# Side-chain recognition between a minibinder and an RNase H family protein

The target, an RNase H family protein from Eubacterium callanderi: MFQIGKKEKSLNEIIEAEEQRVLSFNNYCATAFVDGSYLPELPGYYGLGAVLLTHKGSYCYSALKYIQTVTRYGSMIAEFLAVNALLQECVRQNIKVLSVFYDCEGIRHYLIERNKTSDQCMSKLVEEFVELTDKISVHFFKIAGHSGHFGNVRADKCAKEAFAVPASGWKSIGDHEAQKCLSTLPKNLKKLSSIQVFI

The starting design, a 79-residue minibinder: MTAEESFEKIKKIAENPTDDTKKDLKKIKKLIKEFVKESSKEEMQELAEFLNNKVFATTDRKKRMLLLKADGYLSKFLQ

The site on the target comprised strand residues Tyr45, Leu64 and Tyr66, loops at Leu42–Gly44 and Ile67–Val70, and a helical stretch, Ala162–Ala164, running into a loop at Val165 and Pro166. The binder faced it with its third and fourth helices. All structures and changes in binding described here were computed, not measured.

## 1. Leu68→Gly

Leu68, in the binder's fourth helix, rested against the target's Tyr45 and Phe163. The modeled complex suggested that glycine here greatly loosened binding compared with the starting design. No reliable placement emerged for the candidate. Glycine probably left a hollow beside the two rings, and may also have destabilized the helix.

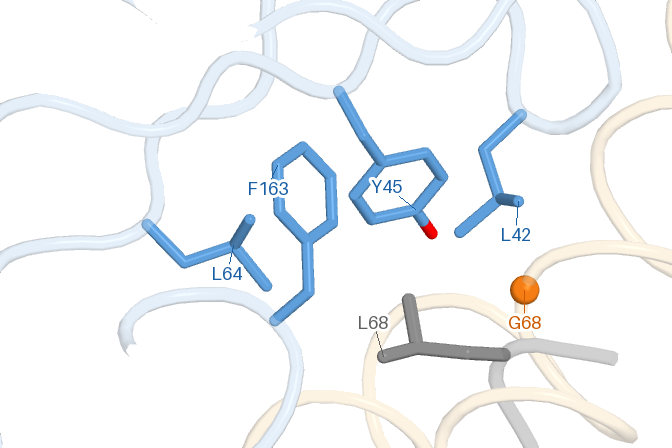
Leu68→Gly, with the old side chain gray, the new residue orange and the target's Leu42, Tyr45, Leu64 and Phe163 blue. The close-ups each come from a single predicted structure, whose polar contacts are dashed; the text goes by what most predictions agree on, which may be fewer bonds.

## 2. Asp71→Val

Asp71, a turn further along the binder, lay against the target's Tyr45 and hydrogen-bonded to it. Introducing valine brought a steep decline in predicted binding. Valine still touched the tyrosine but could not accept a hydrogen bond, which suggested that nonpolar contact alone was insufficient here.

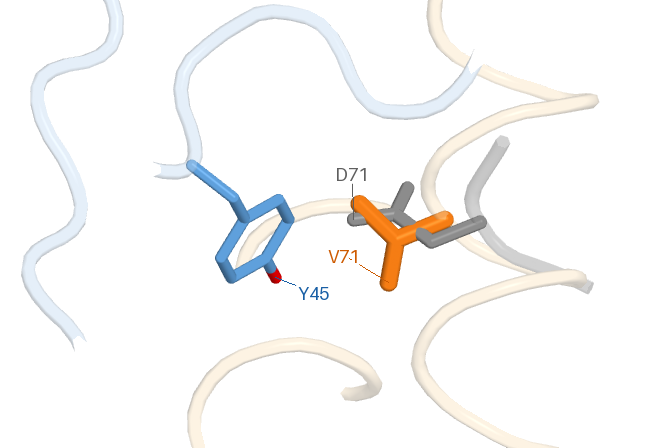
Asp71→Val beside the target's Tyr45.

## 3. Arg64→Met

The binder's Arg64, also in the fourth helix, hydrogen-bonded to the backbone of the target's Ala162 and Phe163 and lay against Leu64, Ala164, Val165 and Pro166. With methionine there, predicted association was strongly disfavored relative to the starting design. The complex had no dependable arrangement. Methionine offered length but no donors for backbone carbonyls, a likely reason for the loss.

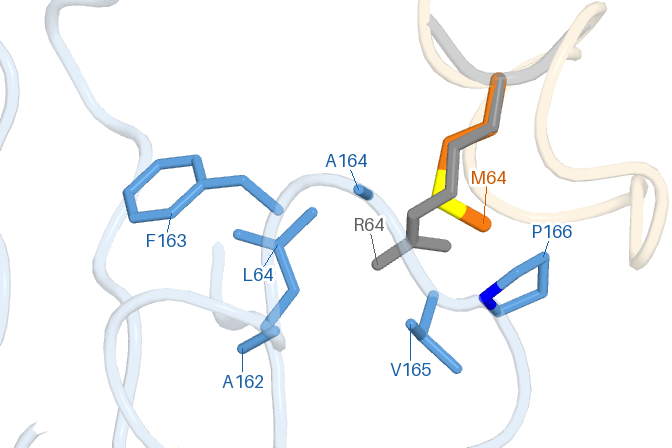
Arg64→Met, overlaid on the earlier design's pose, with the target's Leu64 and Ala162–Pro166.

## 4. Phe56→Leu

Phe56, in the binder's third helix, covered the target's Tyr45, Leu64, Lys65 and Tyr66. The leucine variant showed much poorer predicted binding. Its position on the target was uncertain. The smaller, branched side chain may have given up the ring's broad contact while offering nothing in exchange.

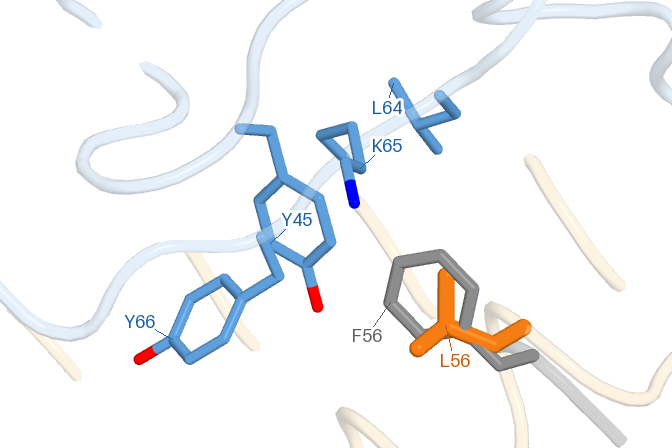
Phe56→Leu with the target's Tyr45, Leu64, Lys65 and Tyr66.

## 5. Arg64→Gln

This candidate put a neutral amide in place of the binder's arginine, which bonded to the backbone of the target's Ala162 and Phe163. The modeled interaction lost much of its strength, and no convincing complex formed. Glutamine can donate hydrogen bonds, so polarity alone seemed inadequate without arginine's reach or charge.

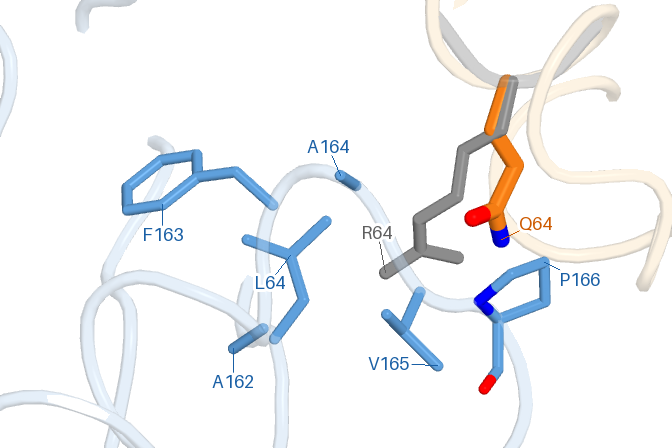
Arg64→Gln, overlaid on the earlier design's pose, with the target's Leu64 and Ala162–Pro166.

## 6. Ser75→Leu

Ser75, late in the binder's fourth helix, touched the target's Pro43. When leucine was introduced, predicted binding improved, and this candidate became the best design so far. Leu75 only grazed the target's Pro43, Tyr45 and Tyr66, while the binder's Lys76 gained contact with Pro43. Such light contacts hardly explained the gain, although leucine's preference for helices may have steadied this segment.

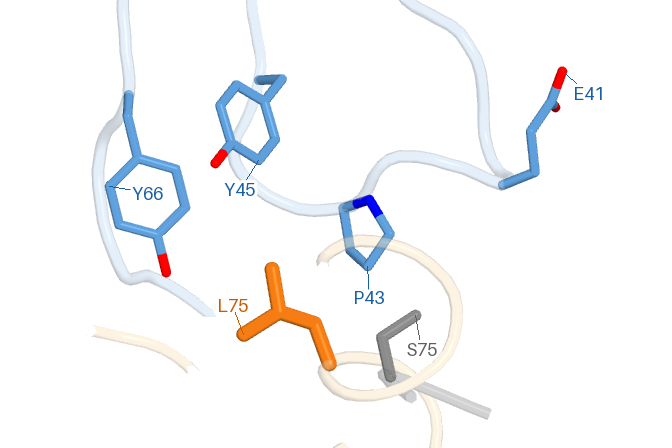
Ser75→Leu near the target's Glu41, Pro43, Tyr45 and Tyr66.

## 7. Lys76→Arg

In the Leu75 design, the binder's Lys76 leaned on the target's Pro43. Modeling suggested that arginine here loosened binding, so lysine stayed. Arginine kept both the charge and the proline contact, and the binder's Gln79 newly reached the target's Val70. These contacts did not account for the decline.

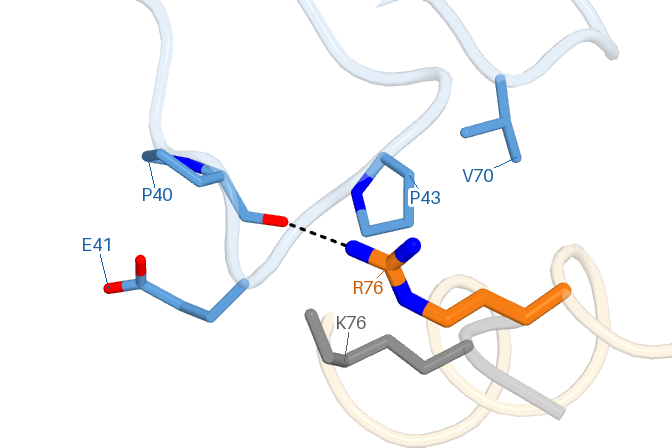
Lys76→Arg near the target's Pro40, Glu41, Pro43 and Val70.

## 8. Thr59→Tyr

Thr59, in the loop between the binder's third and fourth helices, just brushed the target's Pro166. Introducing tyrosine produced a large drop in predicted binding. The ring did settle against Pro166, usually a favorable pairing, so the contact left the result unexplained. The loop may have accommodated the bulk poorly in this pose.

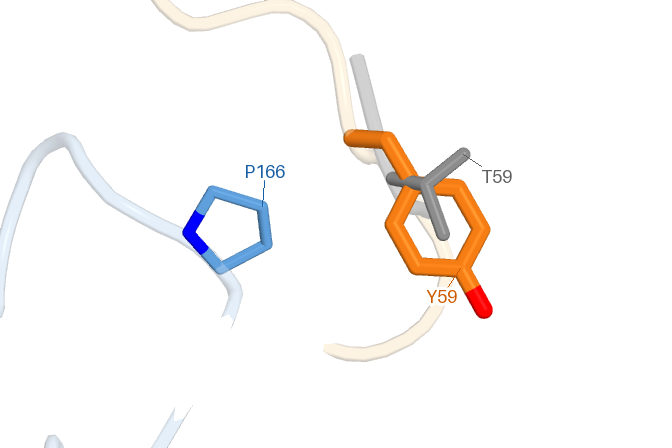
Thr59→Tyr beside the target's Pro166.

## 9. Val55→Tyr

Val55, in the binder's third helix, made only glancing contact with the target's Tyr45 and Leu64. For the binder carrying tyrosine, predicted association was heavily disfavored relative to the best design so far. It could not be placed with confidence. The space next to valine was probably too small for an aromatic ring.

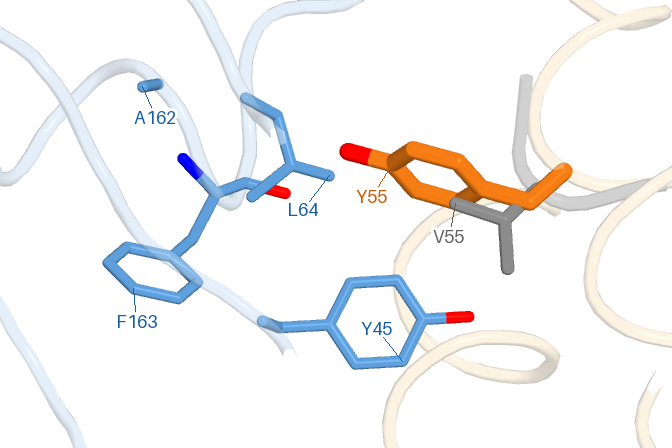
Val55→Tyr, overlaid on the earlier design's pose, with the target's Tyr45, Leu64, Ala162 and Phe163.

## 10. Arg64→Met

Methionine was tried again, now in the Leu75 design, where the binder's Arg64 still bonded to the backbone of the target's Ala162 and Phe163 and touched Ala164 through Pro166. The variant showed far poorer predicted binding and again lacked a well-defined pose. Leu75 apparently could not compensate for the missing hydrogen bonds.

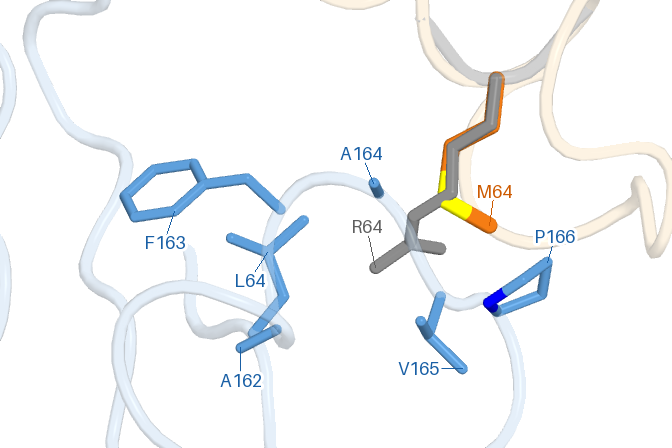
Arg64→Met, overlaid on the Leu75 design's pose, with the target's Leu64 and Ala162–Pro166.

## 11. Leu75→Phe

The binder's Leu75, lightly touching the target's Pro43, Tyr45 and Tyr66, was enlarged to phenylalanine. The modeled interaction weakened sharply against the best design so far. The ring pressed on the target's Pro43 and Val70, but the binder's Lys76 lost its contact with Pro43. A rigid ring may have displaced the helix end where leucine had fitted.

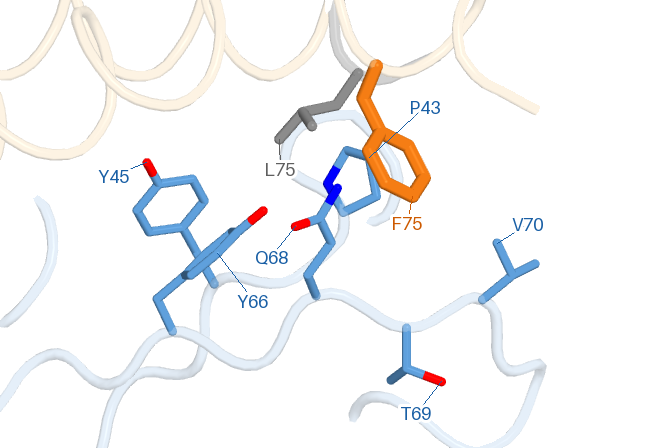
Leu75→Phe with the target's Pro43, Tyr45, Tyr66 and Gln68–Val70.

## 12. Lys69→Ala

Lys69, in the binder's fourth helix, skimmed the target's Leu42. When alanine was introduced, predicted binding declined steeply, and no trustworthy arrangement remained. So faint a contact was a poor explanation for so large an effect. The lysine's charge, or a role within the binder itself, may have mattered.

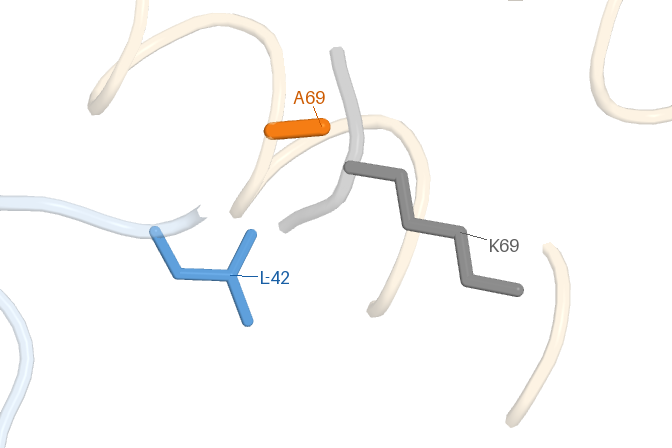
Lys69→Ala beside the target's Leu42.

## 13. Phe56→Gln

The binder's Phe56, spread across the target's Tyr45 and Leu64 through Tyr66, was replaced with glutamine. The modeled complex suggested tighter binding, and this candidate, carrying Leu75 and Gln56, became the best design so far.

Gln56 hydrogen-bonded to the backbone of the target's Leu64, and the binder shifted. Its Val55 settled on the target's Tyr45, its Thr59 on Pro166, and its Arg64 gained a hydrogen bond to the Val165 backbone. The binder's Arg64 lost contact with Pro166, as did its Met65 with Ala164. Glutamine seemed to repay the loss of the ring with a bond to the strand backbone, which leucine could not make, though the new pose probably contributed too.

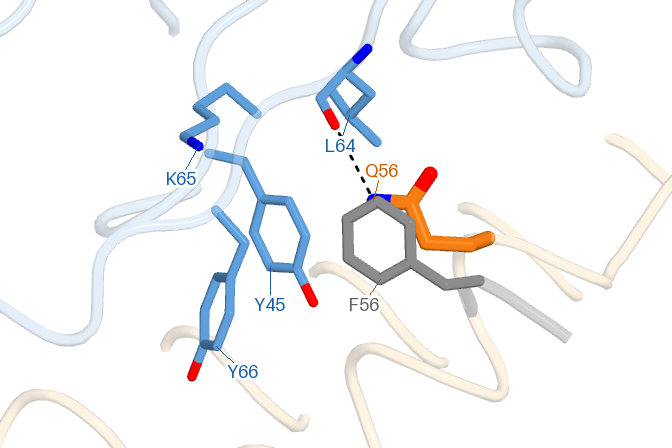
Phe56→Gln with the target's Tyr45, Leu64, Lys65 and Tyr66.

## 14. Gln56→Glu

The binder's new Gln56, bonded to the backbone of the target's Leu64, was exchanged for similarly shaped glutamate. This brought a decline in predicted binding, so glutamine was kept. Glutamate made no lasting contact with the target. A carboxylate cannot donate a hydrogen bond, which suggested that glutamine had been donating to a backbone carbonyl.

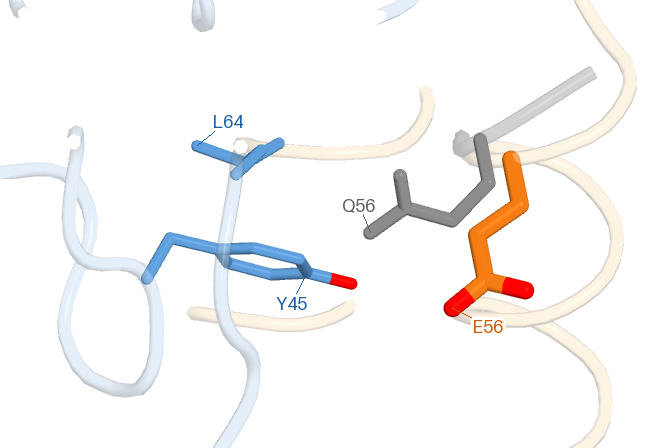
Gln56→Glu near the target's Tyr45 and Leu64.

## 15. Thr59→Tyr

Tyrosine was tried again in the shifted pose, where the binder's Thr59 now rested on the target's Pro166. Predicted association was about on par with the best design so far, and threonine stayed. Tyr59 kept the proline contact, and the binder's Arg64 regained its own. The shift may have made room for a change that had been costly alongside Phe56.

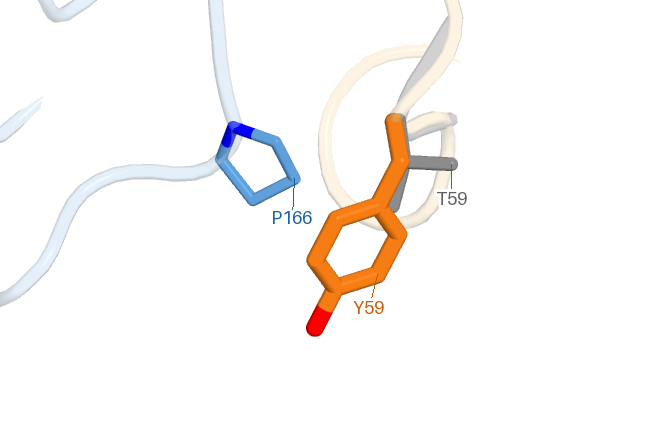
Thr59→Tyr in the Gln56 design, beside the target's Pro166.

## 16. Arg64→Leu

The binder's Arg64 now bonded to the backbone of the target's Ala162, Phe163 and Val165 and lay against Ala164 and Val165. The leucine variant showed much poorer predicted binding and had no settled position on the target. Like methionine, leucine lacked side-chain donors, again pointing to arginine's hydrogen bonds as the likely anchor.

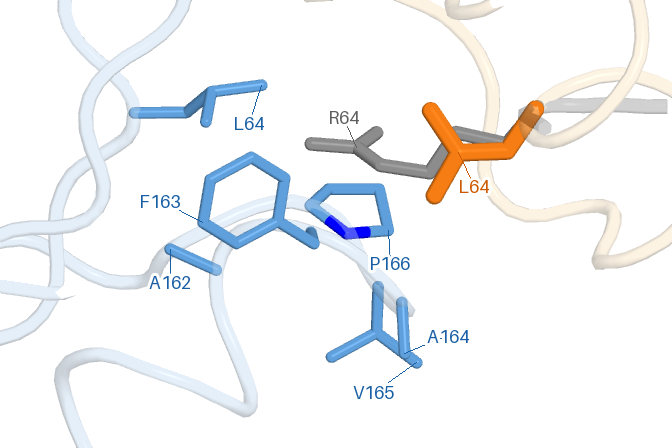
Arg64→Leu, overlaid on the earlier design's pose, with the target's Leu64 and Ala162–Pro166.

## What the target wanted from a binder

The best design overall carried Ser75→Leu and Phe56→Gln: MTAEESFEKIKKIAENPTDDTKKDLKKIKKLIKEFVKESSKEEMQELAEFLNNKVQATTDRKKRMLLLKADGYLLKFLQ

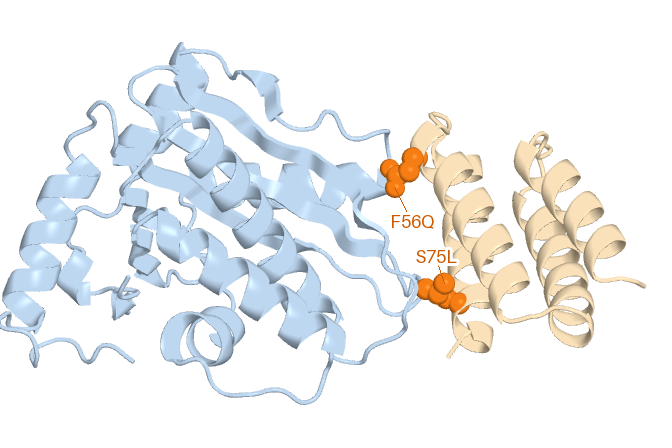
The final complex, with the target pale blue, the binder pale orange and the side chains that differ from the start as orange spheres.

This design was predicted to bind far better than the start, with a confidently modeled interface. Its Leu75 now sat against the target's Pro43 and Gln68 through Val70. The binder's Gln45 and Gln79, never varied, made hydrogen bonds to the target's Gln68 and Val70, respectively.

The predictions favored hydrogen-bond donors facing the target's backbone: arginine at binder position 64 for Ala162, Phe163 and Val165, and glutamine at 56 for Leu64. Around the target's Tyr45 they favored a mix of polar and nonpolar partners. The binder's Asp71 bonded to both Tyr45 and Tyr66, supported by the untested Asn52, while its Leu68 and compact Val55 supplied nonpolar contact. Leucine was preferred at binder position 75, and lysine at 69 and 76, although the reasons there were less clear.

The predictions disfavored every replacement tried for the binder's Arg64, as well as valine at 71, leucine or glutamate at 56, and truncation at 68 or 69. Added aromatic bulk was costly at 55 and 75 and at best neutral at 59. On this surface, well-placed hydrogen bonds and moderately sized nonpolar side chains appeared to count for more than added bulk.